The target was a DUF4248 domain-containing protein from Prevotella.

Target sequence: MNDFEIRSYTKKDLALRYFPSATPHTAVNRLMSWICRCQPLTAALAKQGYRKTSKWFSAREVRLIVEYLGGP

Starting antibody Fv, with VH and VL each numbered sequentially: VH: QVQLVQSGAEVKKPGASVKVSCKASGYTFIDYPMHWVRQAPGQGLEWIGYIAPYDGETYYNQKFKNRVTMTRDTSTSTAYMELSRLRSEDTAVYYCARPGDTLYYRFIALGIWGQGTTLTVSS VL: DIQMTQSPSSLSASVGDRVTITCKASQSLSLLGKNRLNWYQQKPGKAPKLLIYAASTLESGVPSRFSGSGSGTDFTLTISPVQAEDFATYYCQQLNFHGATFGAGTKLELK

A model of the two together, with the target as the first chain:
């Protein structure tokens, strides 16, 4: 029963899908750390106009994250 | 050029611990997860866990979480897997593995494997 | 956890045969139009070798007689025609951010 859908998410909501046992703050920090250490993903997100100050990921950005890091 | 070279064979008694090393070369060690997989004689492949070398974060198969510790030394580009409270059932070949270079993806498949380390646990 | 059920556990074939090995996941592996299912070949005393990733994409250097198909929960590896060097054990595997699961393996033996 894989219920994860590709759509927009807040950073908090997506991060909690990846790290369900963490606090929201810790989950976001961990997810962003994985993204930053994956240079091809960081570059692909930048091409979509992604900014670190955003509180959310668009559906396209979520597709990229899942493509490079795998599904939660 | 990407290579994973593992430490040599180990013989242990039940109740002991073992620490297997996996030295990586030819790539940026901290950018790729390192997985550990084992195979008992005549049996299939069993995933143990992985470590993210950049921050040392680990993800373990529930079966092993109380007995396995994965660490790394970023200065030597070496990953380690320690298994404690050994039993005869832990007799196996232990592999380190990472995602392949040509895919750019960190989590799609395990394309690069070490040569394996044989552990024998006998009384 | 995702369980992977692989069948058959063993099969016999002759050089020149067409063989099919199946793998079933307890949950859908479909994501972004890609199925996160891999196939590995392993010969005795050797590390596994990646053959196919994303269900149907051949790894570099893998002969075209290997093919993968399927989607969702049901996947197949086909070898046609079987060559002498193909007698080995084959494993399916899912891999995601939280970990991996291998099938129990299928031993392909010379008839």
């Amino acid at each position: 029963m894989n219920d994860f859908e590709i759509r927009s998410y807040t950073k908090k909501d997506l991060a909690l899908r990846y790290f369900p046992s963490a606090t929201p703050h810790t989950a976001v920090n961990r997810l962003m750390s994985w993204i930053c250490r994956c240079q091809p993903l960081t570059a692909a997100l930048a091409k979509q106009g992604y900014r670190k100050t955003s509180k959310w990921f668009s559906a396209r950005e979520v597709r990229l994250i899942v493509e490079y890091l795998g599904g939660p | 050029q990407v290579q994973l070279v593992q430490s040599g064979a180990e013989v242990k008694k039940p109740g002991a611990s073992v620490k297997v090393s996996c030295k990586a070369s030819g790539y940026t060690f901290i950018d790729y997860p390192m997985h550990w997989v084992r195979q008992a004689p005549g049996q299939g492949l069993e995933w143990i866990g992985y470590i993210a070398p950049y921050d040392g974060e680990t993800y373990y198969n529930q079966k092993f979480k109380n007995r396995v510790t994965m660490t790394r030394d970023t200065s030597t580009s070496t990953a380690y897997m320690e298994l404690s409270r050994l039993r005869s059932e832990d007799t196996a070949v232990y592999y380190c593995a990472r995602p392949g270079d040509t895919l750019y993806y960190r989590f799609i498949a395990l394309g690069i494997w070490g040569q394996g380390t044989t552990l024998t646990v006998s009384s | 956890d995702i369980q992977m059920t692989q069948s058959p556990s063993s099969l016999s074939a002759s050089v020149g045969d067409r063989v099919t090995i199946t793998c079933k996941a307890s949950q859908s592996l479909s994501l972004l139009g890609k199925n996160r299912l891999n196939w590995y070949q392993q010969k005795p005393g050797k590390a596994p070798k990646l053959l196919i990733y994303a269900a149907s994409t051949l790894e570099s250097g893998v002969p075209s007689r290997f093919s993968g198909s399927g989607s969702g929960t049901d996947f197949t590896l086909t070898i046609s025609p079987v060559q002498a060097e193909d007698f080995a054990t084959y494993y399916c595997q899912q891999l995601n951010f939280h970990g991996a699961t291998f099938g129990a393996g299928t031993k392909l033996e010379l008839k």

All structures and binding outcomes here were computed, and nothing was measured.

## VH Y50L

The mutant VH Y50L was predicted to bind worse than the starting design. The tyrosine, in CDR-H2, had rested against target W34. Leucine kept a hydrophobic side chain but gave up the aromatic ring, which may have mattered beside a tryptophan. The mutant could not be placed reliably on the target, so its contacts were unknown.

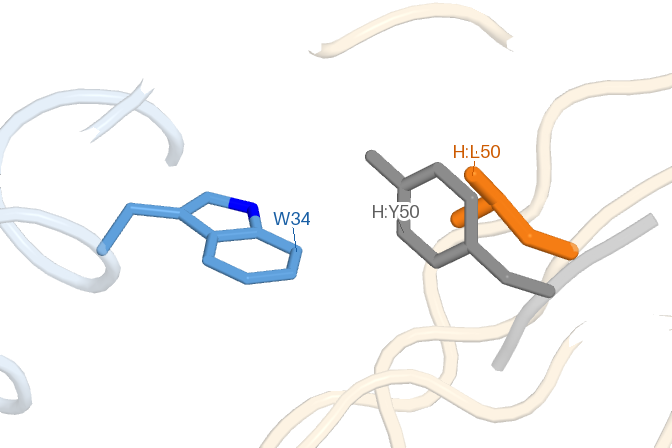
VH Y50L beside target W34, with the old side chain in gray, the new one in orange and the target in blue. In every panel, a dashed line is a polar contact in that particular model; the text follows the consensus of the predictions, so the two can differ.

## VH P33E

VH P33E left predicted binding essentially unchanged and was not kept. Proline and glutamate at this CDR-H1 position both lay against target W34. Nearby, VH D55 gained a salt bridge to target R37, and any benefit from it may have been offset by placing a charge against the tryptophan.

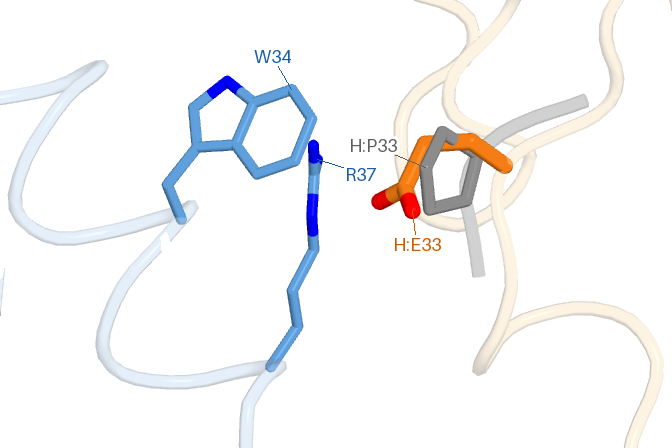
VH P33E with target W34 and R37.

## VL N96Q

The calculation favored VL N96Q, which became the best design so far. The asparagine in CDR-L3 had made no lasting contact with the target, whereas glutamine, one methylene longer, just reached target M1. Elsewhere, VH R106 gained packing against target W34 and L69, while VH Y50 eased away from target W34 and VH Y59 from target F19. The gain may have owed more to this rearrangement than to the faint new contact.

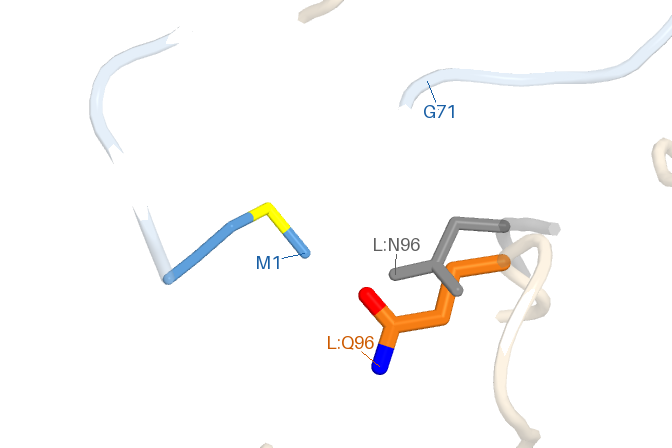
VL N96Q with target M1 and G71.

## VL F97H

Predicted binding was greatly reduced by VL F97H. The phenylalanine in CDR-L3 had nestled among the aromatic rings of target Y18, F19 and W34. Histidine is smaller and more polar, and probably suited that hydrophobic cluster poorly, although the modelled complex was too uncertain to show what it did there.

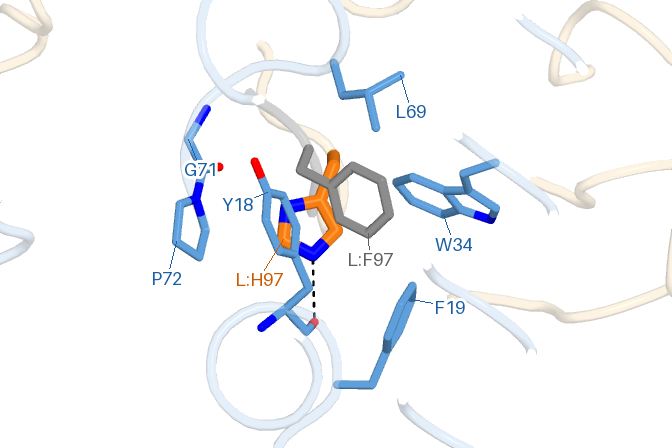
VL F97H with target Y18, F19, W34, L69, G71 and P72.

## VH D31R

With VH D31R, the antibody was predicted to bind worse. The aspartate in CDR-H1 had packed against target R37 and formed a salt bridge with it, while the new arginine held no consistent contact, as might be expected of two like charges. VH P33 also lost its packing with target W34, and VH R106 with target W34 and L69. New contacts from VH Y50 to target W34 and from VL F97 to target L69 evidently did not compensate.

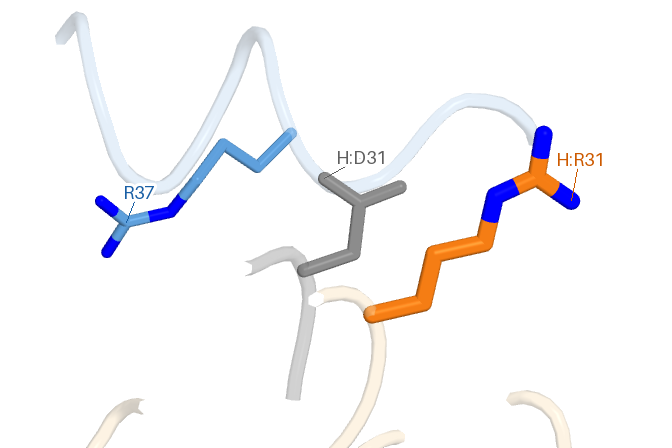
VH D31R beside target R37.

## VH T28D

The replacement VH T28D was disfavored by the calculation. The threonine in CDR-H1 had only grazed target R37, and the aspartate formed a salt bridge with it, so the contacts did not explain the result. One possibility is that R37, already paired with VH D31, offered too little to repay stripping water from a second carboxylate.

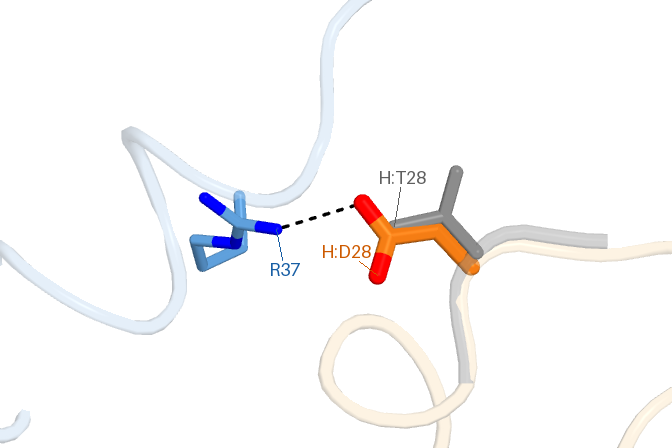
VH T28D beside target R37.

## VH Y50A

VH Y50A reduced predicted binding. In the best design so far, this tyrosine made only marginal contact with target W34, and alanine made none that persisted. The other losses were in CDR-H3: VH Y105 lost its hydrogen bond to target E67, and VH R106 lost both its packing with target W34 and its hydrogen bond to the backbone of target R37. The large ring may therefore have helped hold that neighboring loop in place.

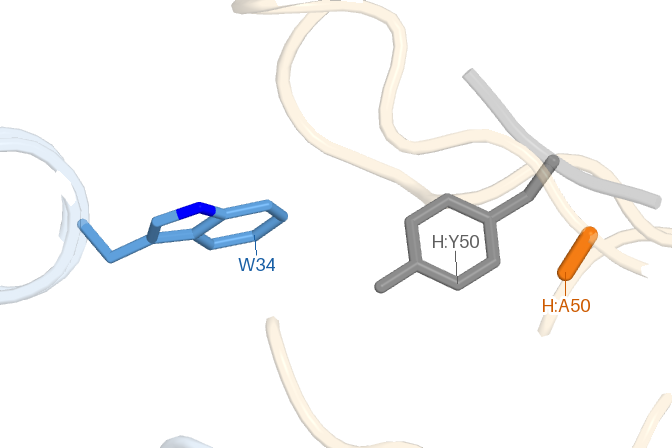
VH Y50A beside target W34.

## VH F107M

The calculation disfavored VH F107M. At this CDR-H3 position, methionine packed against target W34 and L69 as phenylalanine had. However, VH R106 lost its packing with target L69, and VL L32 with target V66 and E67. A flexible side chain could reach the same hydrophobic patch, but perhaps braced the surrounding interface less well than a rigid ring.

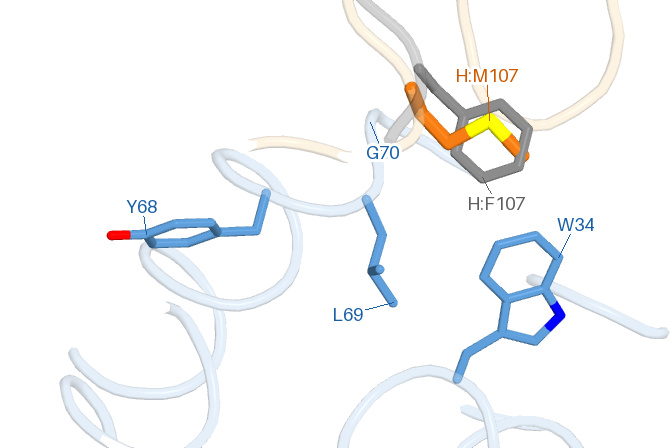
VH F107M with target W34, Y68, L69 and G70.

## VH Y54R

VH Y54R was predicted to bind worse than the best design so far. The tyrosine in CDR-H2 had lain against target S33 and R37, and no dependable binding geometry emerged for the mutant. An aromatic ring can stack against an arginine, so exchanging it for another positive charge plausibly traded favorable packing for repulsion.

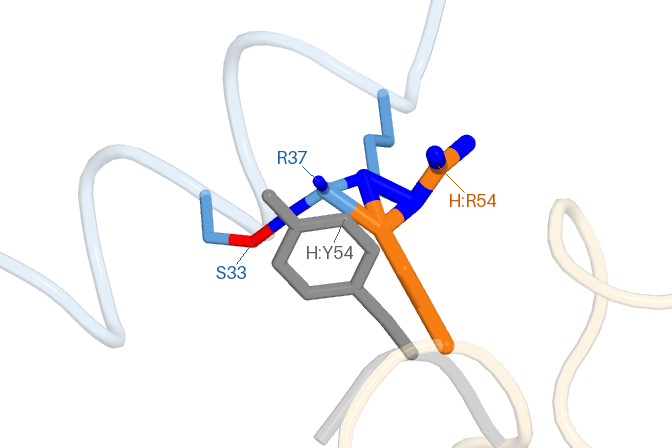
VH Y54R with target S33 and R37.

## VH Y104G

Predicted binding improved with VH Y104G, which was carried forward alongside VL N96Q. The tyrosine in CDR-H3 had packed against target P40 and Y68, whereas glycine only brushed target C38, P40 and Y68. VH R106 also lost its packing with target W34. These thinner contacts did not account for the improvement. Glycine may have relieved crowding, or allowed a backbone conformation that other residues adopt less easily.

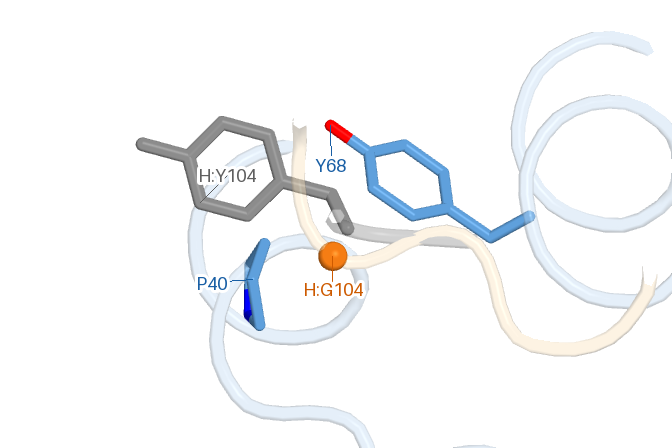
VH Y104G with target P40 and Y68.

## VH G104S

The mutant VH G104S was predicted to bind worse, so glycine stayed. Serine made the same faint contacts with target C38, P40 and Y68, leaving no visible cause for the difference. Since glycine was preferred over both a large and a small side chain, backbone freedom or a very tight space seemed a likelier explanation than the tyrosine's bulk alone.

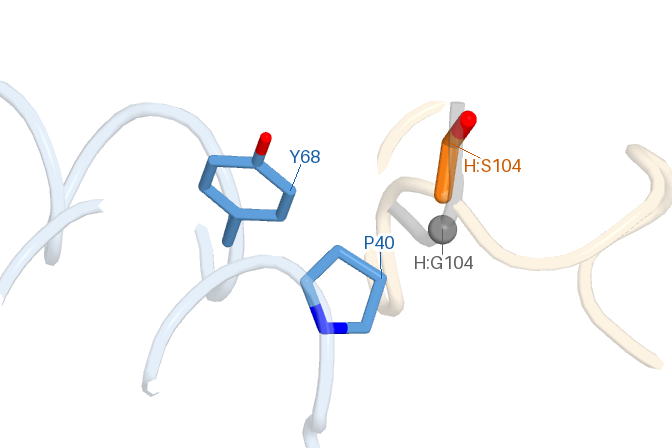
VH G104S with target P40 and Y68.

## VH D55G

VH D55G was strongly disfavored by the calculation. The aspartate in CDR-H2 had made only glancing contact with target R30, too little to explain so large an effect, and the mutant's position on the target was uncertain. The aspartate may have steadied the loop carrying VH Y54 and E57, or supplied useful negative charge near target R30 and R37.

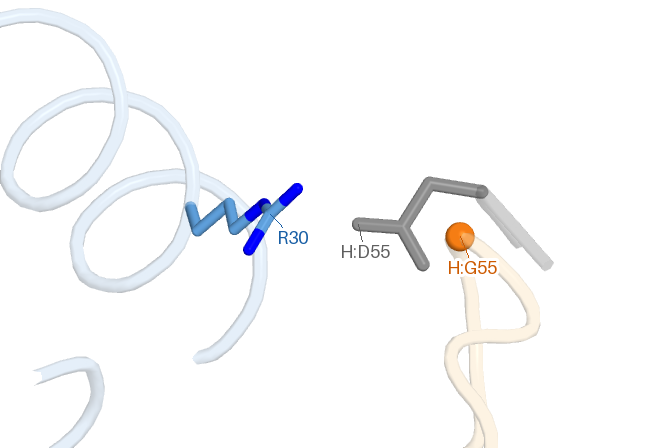
VH D55G beside target R30.

## VH Y54I

Predicted binding was reduced in the VH Y54I mutant. Tyrosine had covered both target S33 and R37, while isoleucine retained only R37. Unlike the earlier arginine, this replacement added no charge, so the two results together suggested that the broad, flat tyrosine side chain itself suited this part of the target helix.

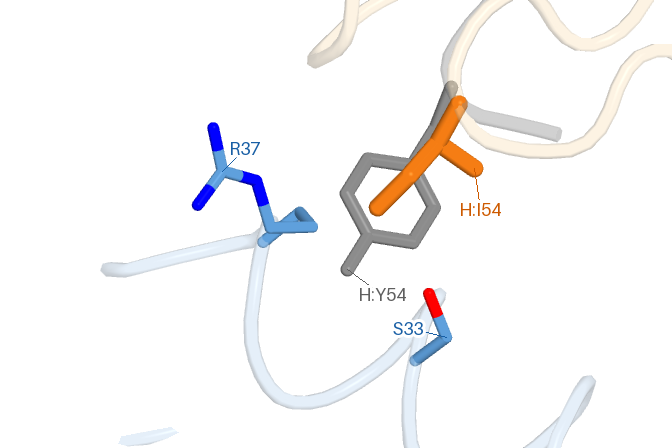
VH Y54I with target S33 and R37.

## VH Y59F

VH Y59F made no appreciable difference to predicted binding, and the tyrosine was retained. This CDR-H2 residue had lightly touched target Y18 and F19, and phenylalanine settled more closely against F19. The hydroxyl seemed to contribute little, or its loss was balanced by the closer packing.

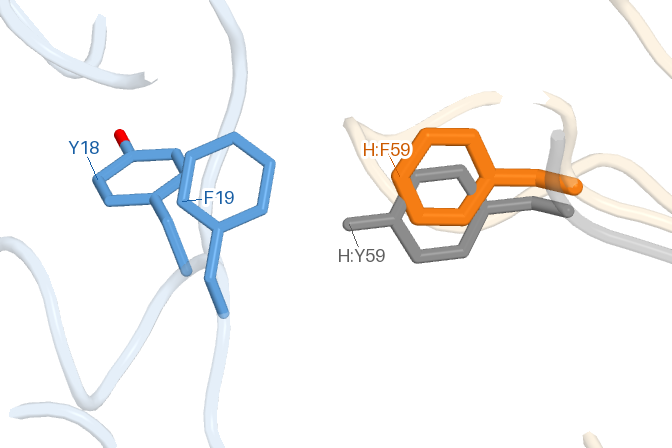
VH Y59F with target Y18 and F19.

## VH Y105H

The antibody carrying VH Y105H was predicted to bind worse. Both residues at this CDR-H3 position hydrogen-bonded to target E67 and packed against target E67 and Y68, so the pattern of contacts gave no explanation. The smaller, more polar histidine ring may have made the same interactions with poorer geometry or less buried surface.

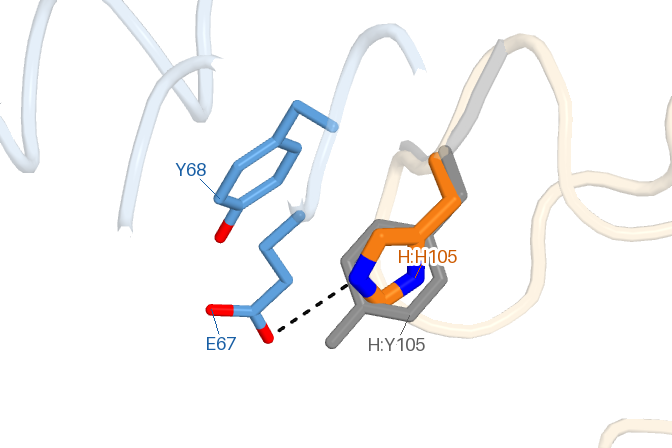
VH Y105H with target E67 and Y68.

## VL L32V

VL L32V was predicted to bind better and joined VL N96Q and VH Y104G in the best design so far. In CDR-L1, leucine and valine both sat against target I6, R63 and V66, so no new contact accounted for the gain. Valine is shorter and has fewer accessible conformations, and may have fitted the same patch with less strain.

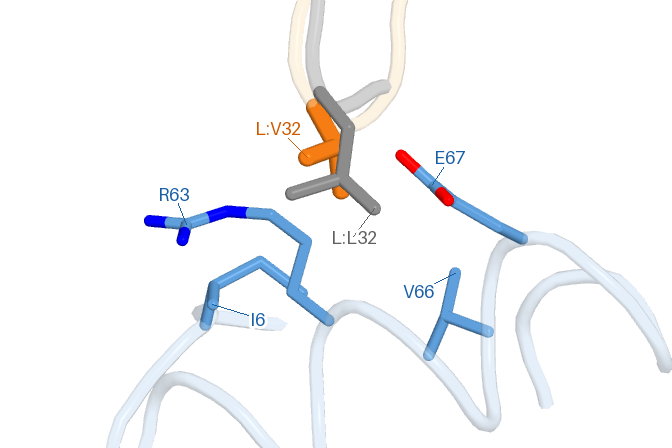
VL L32V with target I6, R63, V66 and E67.

## VH D31K

VH D31K sharply reduced predicted binding. The aspartate's salt bridge and packing with target R37 gave way to a slight touch from lysine, and VH Y54 lost its packing with target S33. Both positive residues tried at VH position 31 were thus disfavored, consistent with a need for negative charge opposite this arginine.

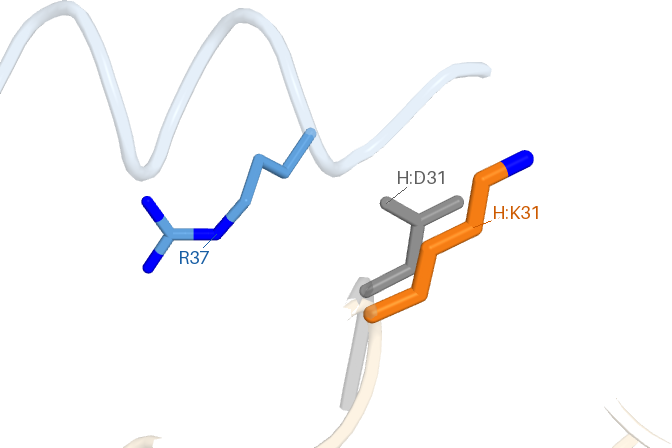
VH D31K beside target R37.

## VH Y50A in a later background

Tried again with VH Y104G and VL L32V now present, VH Y50A was predicted to bind far worse than the best design so far. As before, a light contact with target W34 disappeared, but this time no losses elsewhere helped explain the drop. Together with the leucine result, this suggested a structural role for the tyrosine beyond its direct contact.

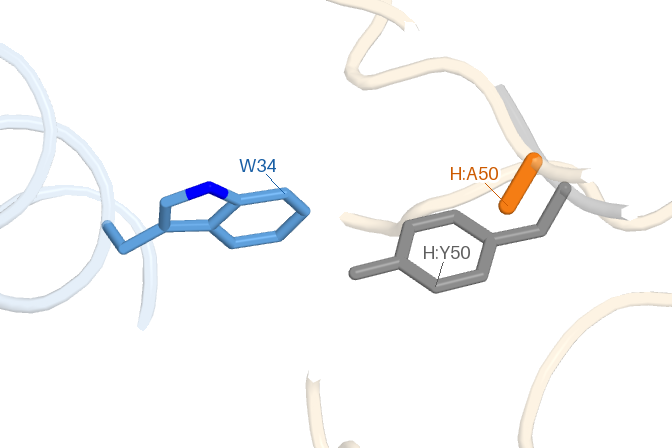
VH Y50A beside target W34.

## The resulting design

The best design overall combined VH Y104G with VL L32V/N96Q. It was predicted to bind far better than the starting design, and its interface was modelled with moderate confidence.

Final sequence: VH: QVQLVQSGAEVKKPGASVKVSCKASGYTFIDYPMHWVRQAPGQGLEWIGYIAPYDGETYYNQKFKNRVTMTRDTSTSTAYMELSRLRSEDTAVYYCARPGDTLGYRFIALGIWGQGTTLTVSS VL: DIQMTQSPSSLSASVGDRVTITCKASQSLSLVGKNRLNWYQQKPGKAPKLLIYAASTLESGVPSRFSGSGSGTDFTLTISPVQAEDFATYYCQQLQFHGATFGAGTKLELK

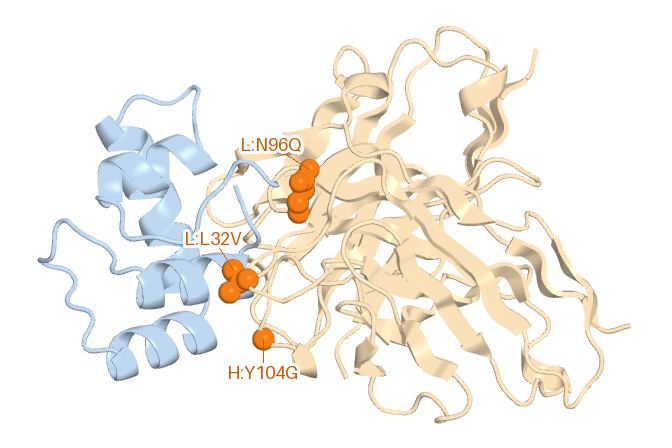
The whole final complex, with the target in pale blue, the antibody in pale orange and the side chains that differ from the start as orange spheres.

## What the predictions favored

Opposite target R30 and R37, the predictions favored an acidic, aromatic surface. VH D31 paired with target R37, VH E57 with target R30, and VH Y54 covered target S33 and R37. Positive residues at VH 31 or 54 were disfavored, but so was an extra acid at VH 28.

Around target Y18, F19, W34 and L69, the calculation preferred phenylalanine at VL 97 and VH 107 to histidine and methionine, respectively. Beside target E67 and Y68, it preferred tyrosine to histidine at VH 105. VH R106, VL R36 and VL H98 supplied hydrogen bonds to the target backbone, although no replacements tested them.

Smaller residues were favored at two sites, glycine at VH 104 and valine at VL 32, while the longer glutamine was favored at VL 96. VH 33 and 59 each tolerated the one replacement tried. The predictions argued against trimming VH Y50 or D55, which touched the target only lightly but whose loss could greatly reduce predicted binding.